How can a small protein grip a surface that offers an exposed strand edge, nonpolar helix faces and a scattering of both charges? It has to satisfy backbone hydrogen bonds, cover greasy side chains and place its own charges compatibly, all at once. That is the problem posed by this site on an enoyl-CoA hydratase from Actinomycetota.

The target sequence: MADQAKFIEVFARRGLVPDGLGAWILPRLVGLQKAKELMFFAEDIPAEEALRIGLCNRVVPGDDLVAATTEWAERLAAGPTRSLMLTKWLVNRSLDVDRRTLEDNEAWAVELNSHTLDSREGLASFRERRDPIWRGF

The starting binder, a 78-residue minibinder: GPSFEEILEELEEKGRATPADDGSDFDDDDVVFVIVWRDPDDPDDVYVADIYIDDDDNVVATFRDSDGDEFSFRFKRS

Backbone model:
């Protein structure tokens, strides 16, 4: 039982606790049927199962946690973070708004992104067949 | 598995990230990647790293252990 509580605790921000909007969050991650199973039975979820159902992106062995986290975090941080932020916003909204509303939001995000230096760098680097140099704005 | 002290030492030694406020200011919607580690020799020893992009376009990783303790690091553009 303590082992199962440990998985619940590490995923508490992902909706595996009774409060904190779990019934809203978890179905968006794993689908309605799996979300009900997890919330009803509170079973330990092996890391490989968490990966399979969409509760996490990657499972790493042994000593690799810091290296794997650093790799992915640094790739994001070196990227066009303003544009990535807009993409995150759109993806998150896709489950909360109808398609027509999201189409309008996308048009606004494209307009906002078109004014960033990174939008211009992405196009320029593609045309020049070179690696982009992202500034984050 | 790695202790939080080992995680802190490695990140600070490399100079790639700085400690940040804990993840209490981040919404679940801010999370872009989740990486799980599980000790093959102790299945009770589980860590999760949540990677966020916050409202200021910062990339932050929050490491959470099975006891609910959290440490966050802000990664700088290199």
């Amino acid at each position: 039982m303590a082992d199962q509580a440990k998985f619940i605790e590490v995923f508490a921000r992902r909706g595996l606790v009774p409060d904190g909007l779990g019934a809203w969050i978890l179905p968006r991650l794993v689908g309605l049927q799996k979300a009900k199973e997890l919330m009803f039975f509170a079973e330990d979820i092996p890391a490989e199962e968490a990966l399979r159902i969409g509760l996490c992106n990657r499972v790493v062995p042994g000593d690799d946690l810091v290296a794997a986290t650093t790799e992915w975090a640094e790739r994001l941080a070196a990227g066009p973070t303003r544009s990535l932020m807009l993409t995150k916003w759109l993806v998150n909204r896709s489950l909360d708004v109808d398609r027509r509303t999201l189409e309008d939001n996308e048009a606004w995000a494209v307009e906002l992104n078109s004014h960033t230096l990174d939008s211009r760098e992405g196009l320029a680097s593609f045309r020049e067949r070179r690696d982009p140099i992202w500034r984050g704005f | 598995g790695p202790s939080f002290e080992e995680i802190l030492e490695e990140l600070e030694e490399k100079g790639r990230a700085t400690p940040a406020d804990d993840g209490s200011d981040f919404d679940d919607d801010d999370v872009v990647f989740v990486i799980v580690w599980r000790d093959p020799d102790d299945p009770d020893d589980v860590y999760v790293a949540d990677i966020y992009i916050d409202d200021d376009d910062n990339v932050v990783a929050t490491f959470r252990d099975s006891d609910g303790d959290e440490f966050s690091f802000r990664f700088k553009r290199s």

Every structure and binding outcome here is a computer prediction, not a measurement. Each candidate alters the parent, the best design so far, and its edits are kept only if it improves on that parent. Edits always refer to the binder.

## A helix glutamate

Binder E10 rests against target V66, so what happens when E10V makes it nonpolar? Affinity is expected to stay level. Valine touches the same residue, which suggests that this contact does not need the charge.

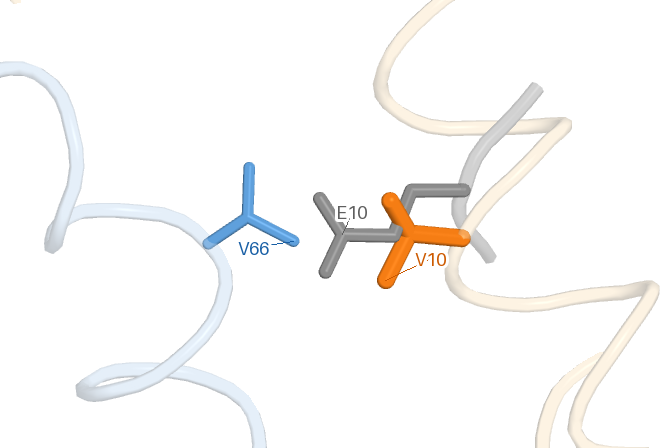
E10V beside target V66, with the old side chain gray, the new one orange and target residues blue. Only one of the repeated predictions is pictured each time, with dashes for its possible hydrogen bonds; the text follows the consensus of the predictions, so the two can differ.

## A loop arginine

What does R38L do, given that the arginine contacts target A47 and forms a salt bridge with E48? Little change in affinity is expected. Leucine keeps the A47 contact without the bridge, so that ion pair seems dispensable.

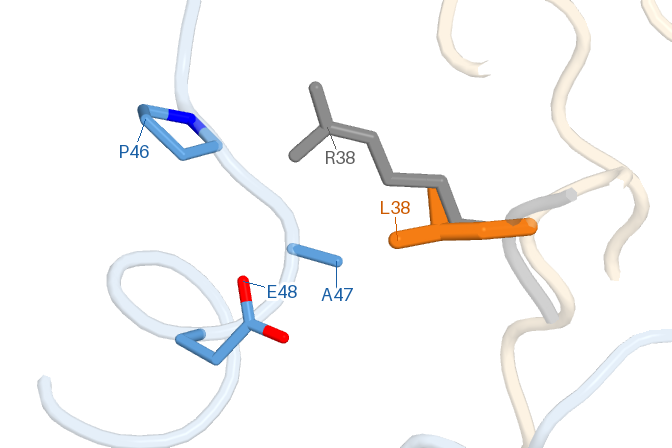
R38L near target P46, A47 and E48.

## Two rings and an alanine

Binder F26 grazes target R13, A49 meets T69, and F75 lies on T70 and A73. How do F26I, A49Q and F75W fare together? They are expected to leave affinity much as it was. All three retain their partners, and the glutamine adds a hydrogen bond to T69 without evident benefit.

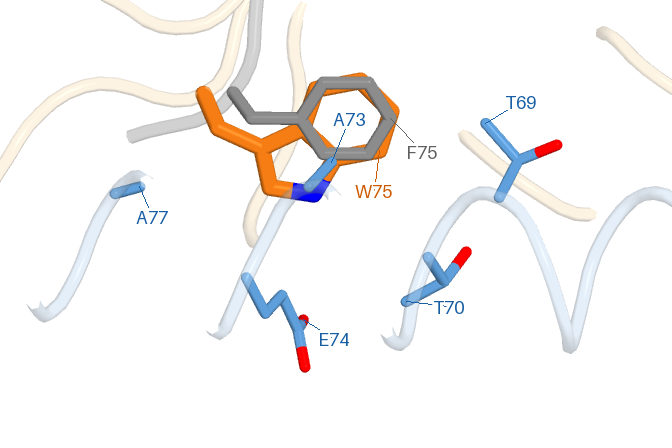
F75W with target T69, T70, A73, E74 and A77.

## A peripheral aspartate

Can D65Y matter when the aspartate only brushes target E9 and V10? It can: the edit is expected to enhance affinity, and this candidate becomes the parent. Tyrosine makes no lasting target contact, so direct packing does not explain the gain. Removing a negative charge near E9 may help.

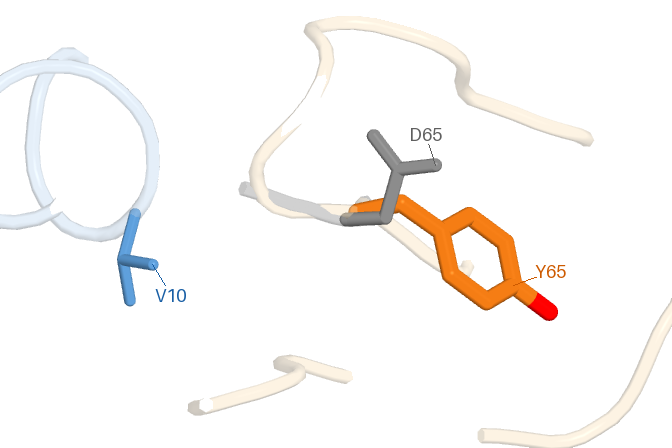
D65Y near target V10.

## Shifting charges

Binder R16 pairs with target E74, D27 has no stable partner, and V46 touches target V10. What follows from R16N, D27E and V46E? The combination is expected to reduce affinity and is dropped. Asparagine offers E74 only a hydrogen bond, E27 remains unpartnered, and E46 sits near the like-charged target E9. The lost bridge or the new repulsion could be responsible.

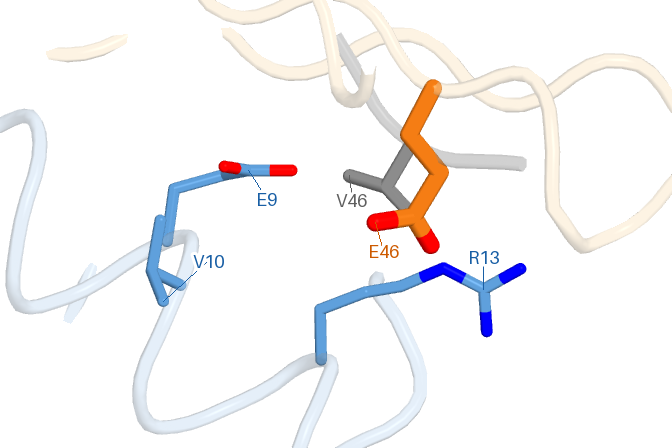
V46E near target E9, V10 and R13.

## Across the sheet

Binder V34 pairs with the target's strand edge and touches R14 and C56. W37 covers target V60, P61, G62 and L65, while binder R64 lies against target R13. Where do V34T, W37E and R64I lead?

Together they are expected to enhance affinity, and all three enter the parent. Threonine preserves the backbone pairing, hydrogen-bonds to R14 and reaches target F11. Glutamate touches only G62, and isoleucine settles on target V10. The new hydrogen bond and relief of arginine–arginine repulsion are plausible contributors, but no edit can be credited alone.

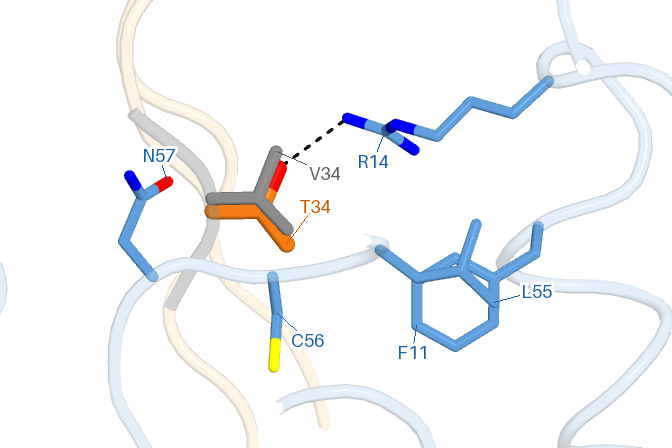
V34T among target F11, R14, L55, C56 and N57.

## The terminal serine

With the serine just skimming target A78, does S78Q make a difference? No real shift in affinity is expected. Glutamine merely skims target E74 instead.

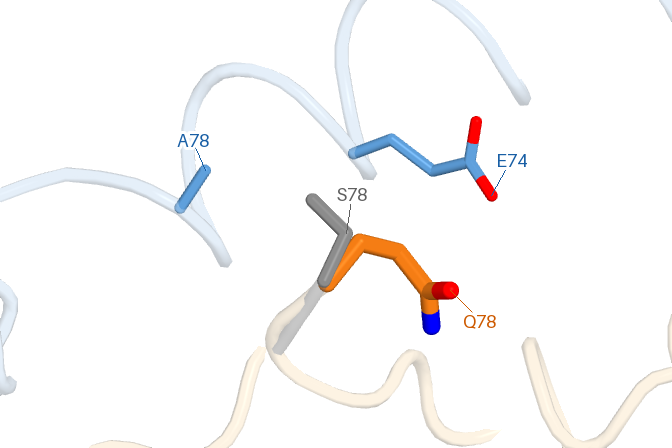
S78Q near target E74 and A78.

## A strand alanine

Binder A61 scarcely reaches target T69, so what does the bulkier A61V do? Expected affinity holds steady. Valine does meet T69, but binder I51 loses contact with target W72 and A73, perhaps offsetting it.

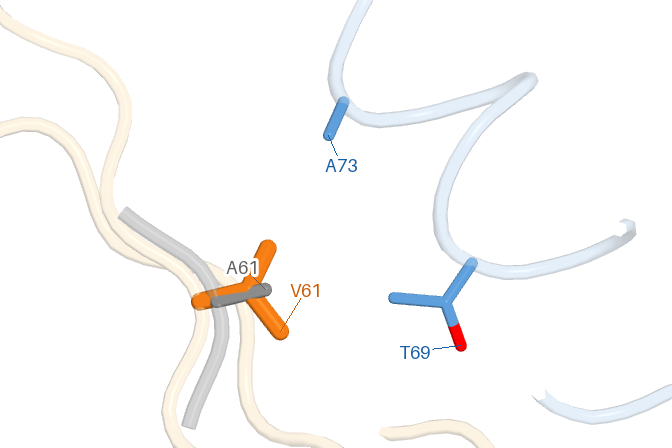
A61V beside target T69 and A73.

## Aromatic exchanges

Binder F33 lies against target N57, W72 and L76, Y52 hydrogen-bonds to R13, and Y65 brushes target V10. What comes of F33Y, Y52H and Y65Q? The trio is expected to match the parent's affinity. Y33 keeps the ring's contacts, H52 loses the hydrogen bond, and Q65 stays marginal. This fits the idea that D65Y helped by removing aspartate.

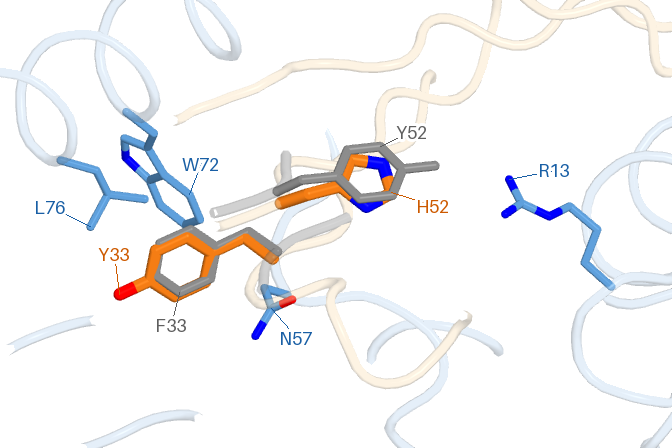
F33Y and Y52H with target R13, N57, W72 and L76.

## One base for another

The lysine hardly touches target A77, so how does K76R compare? Affinity is expected to be similar. Arginine carries the same charge and remains just as peripheral.

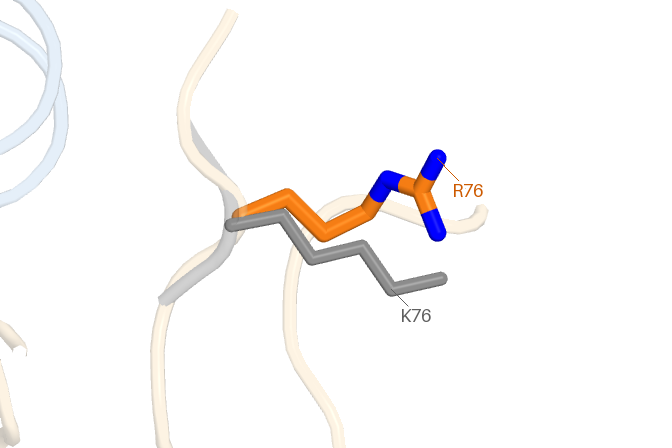
K76R, with no target residue close enough to draw.

## The N-terminal proline

What if P2L replaces the proline resting on target L65 and V66? The expected effect on affinity is negligible. Leucine retains only V66, suggesting that the proline's contact with L65 is minor.

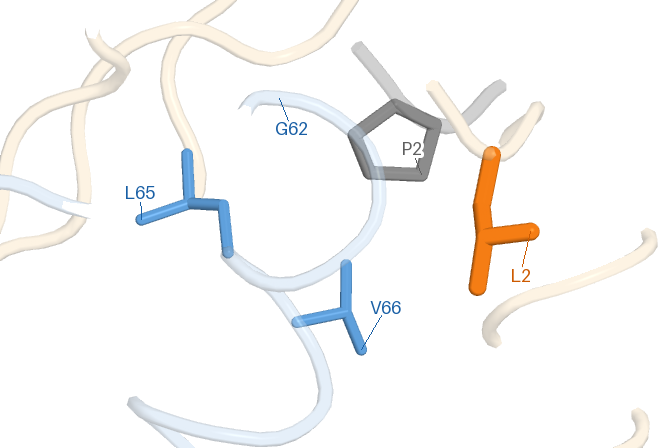
P2L near target G62, L65 and V66.

## One carbon fewer

Binder I53 contacts target L84 and M85, and its backbone hydrogen-bonds to K88. What does I53V change? Very little, in expected affinity. Valine gives up L84 but keeps M85 and the backbone bond, which apparently suffice.

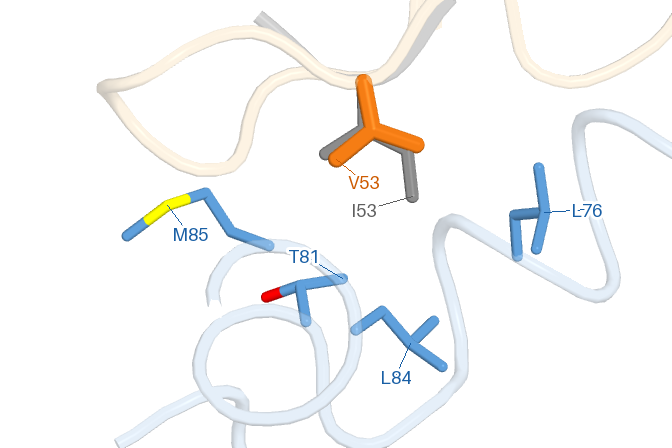
I53V with target L76, T81, L84 and M85.

## Two acids and the tail

Binder E37 touches target G62, while E70 and S78 graze target R13 and A78, respectively. How do E37K, E70I and S78H perform? Affinity is expected to remain about the same. Lysine keeps G62 and isoleucine has no regular partner. Histidine contacts target W134 and R135 and hydrogen-bonds to the W134 backbone, yet these additions bring no net gain.

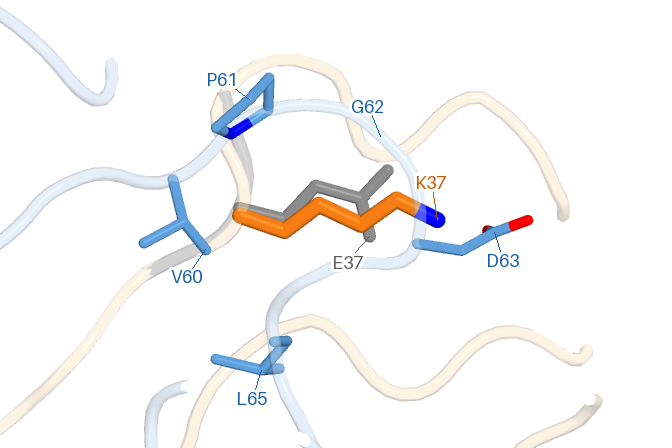
E37K near target V60, P61, G62, D63 and L65.

## An indole at the N-terminus

Returning to the proline on target L65 and V66, what does P2W bring? It is expected to be neutral for affinity. Tryptophan keeps V66 and hydrogen-bonds to the backbone of target D63. With leucine also tolerated, this position appears permissive.

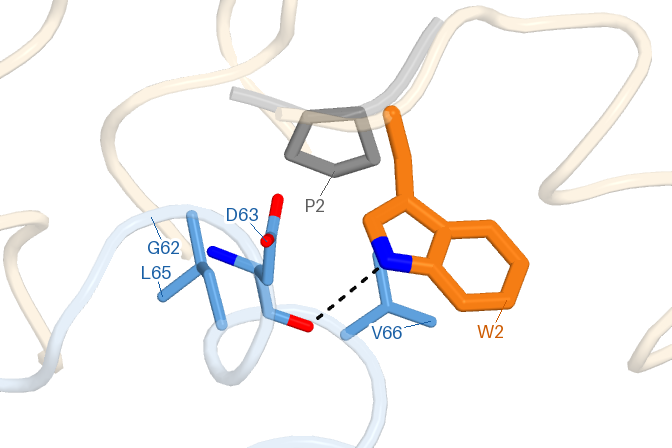
P2W near target G62, D63, L65 and V66.

## A helix leucine

Binder L11 leans on target T70, so what is the effect of L11Y? Expected affinity barely moves. Tyrosine hydrogen-bonds to T70 and also reaches V66, but the new bond may only replace one with water.

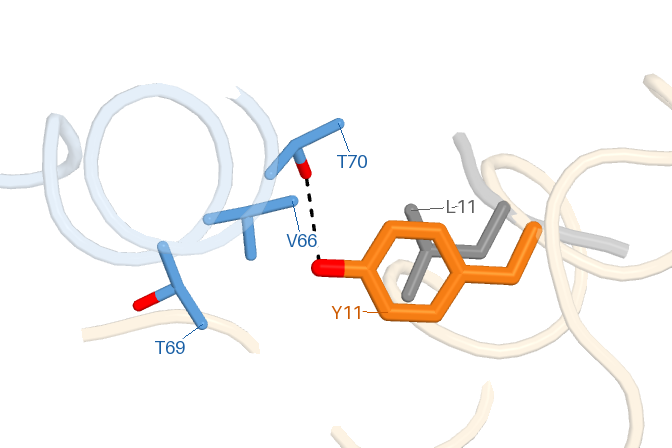
L11Y beside target V66, T69 and T70.

## Resizing side chains

Binder I35 nestles among target R58, V60, L65, A68, T69 and W72, and A49 meets T69. Binder R77 hydrogen-bonds to target T81 and the backbones of A77, G79, W134 and R135. What do I35V, A49L and R77N do together?

They are expected to reduce affinity, so the parent stays. Valine loses A68, T69 and W72, leucine still meets T69, and asparagine loses the hydrogen-bond network. Either shortened side chain could explain the decline, and the leucine's part is unresolved.

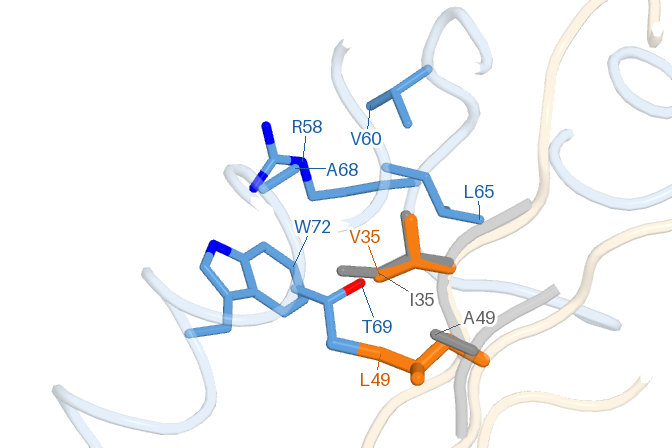
I35V and A49L with target R58, V60, L65, A68, T69 and W72.

## A ring on the helix face

Binder F75 spans target T70, A73 and E74, so how does F75S fare? This edit is expected to reduce affinity and is discarded. Serine reaches only A73. Since tryptophan was tolerated here alongside other edits, broad coverage of the helix is probably what counts.

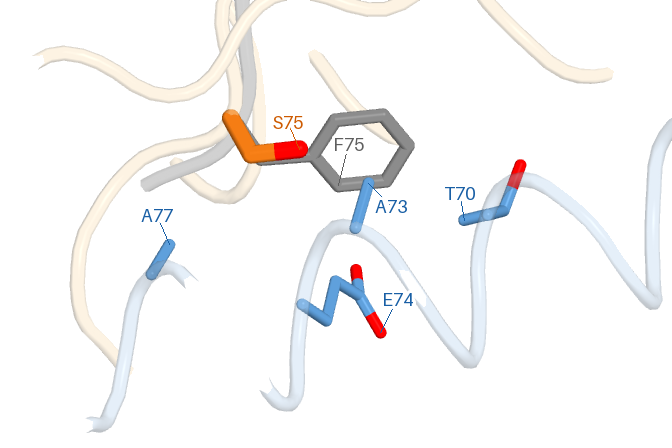
F75S with target T70, A73, E74 and A77.

## Two swaps and a histidine

Binder R38 forms a salt bridge with target E48 and contacts target V59 and V60. Binder I51 lies on T69, W72 and A73, and D67 has no consistent partner. What results from R38K, I51L and D67H?

Affinity is expected to be essentially unchanged. Leucine preserves its position's contacts, and the histidine backbone bonds to target E9. Lysine keeps V59 and the backbone pairing with V60 but not the bridge, again suggesting that the bridge is optional.

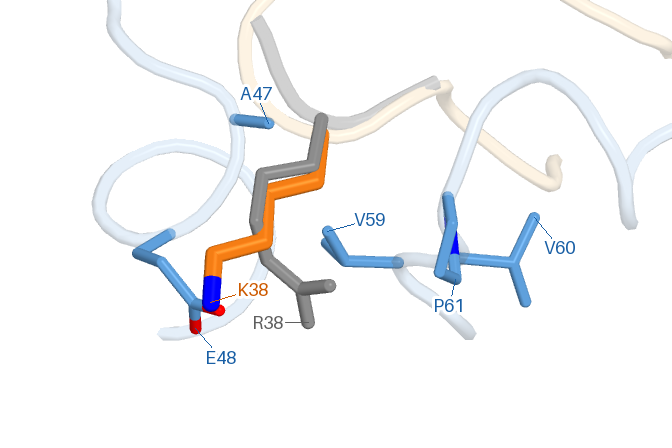
R38K near target A47, E48, V59, V60 and P61.

## What the predictions favor

The best design carries V34T, W37E, R64I and D65Y. It is expected to enhance affinity greatly over the starting binder, and its modelled interface is confident.

Its sequence: GPSFEEILEELEEKGRATPADDGSDFDDDDVVFTIVERDPDDPDDVYVADIYIDDDDNVVATFIYSDGDEFSFRFKRS

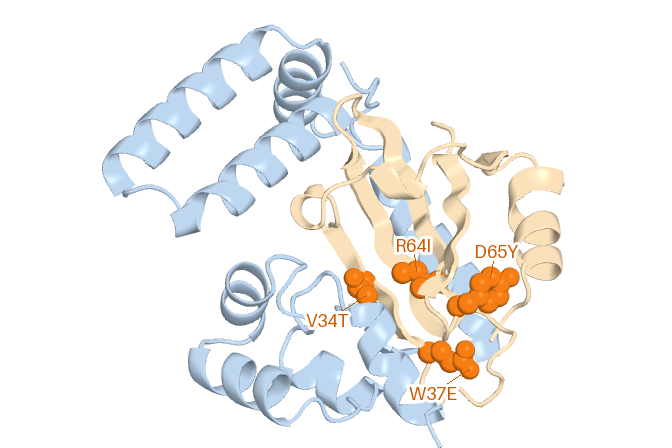
The final complex, with the target pale blue, the binder pale orange and side chains that differ from the start as orange spheres.

The predictions favor a binder strand that pairs with the target's N57–V60 edge through binder positions 34, 36 and 38, with threonine at 34 able to bond to target R14. Nonpolar side chains cover the neighboring helix: isoleucine at 35, isoleucine or leucine at 51, and aromatic rings at 33 and 75. Binder R77 supplies a long hydrogen-bond donor for the target's loop backbones, and binder R16 complements target E74, although neither was tested alone.

Near target E9, V10 and R13, the predictions lean toward uncharged residues at binder positions 46, 64 and 65. They argue against placing like charges together, trading the ring at 75 for a small polar group, or shortening 35 and 77 together. Extra contacts at the binder's termini offer little predicted benefit.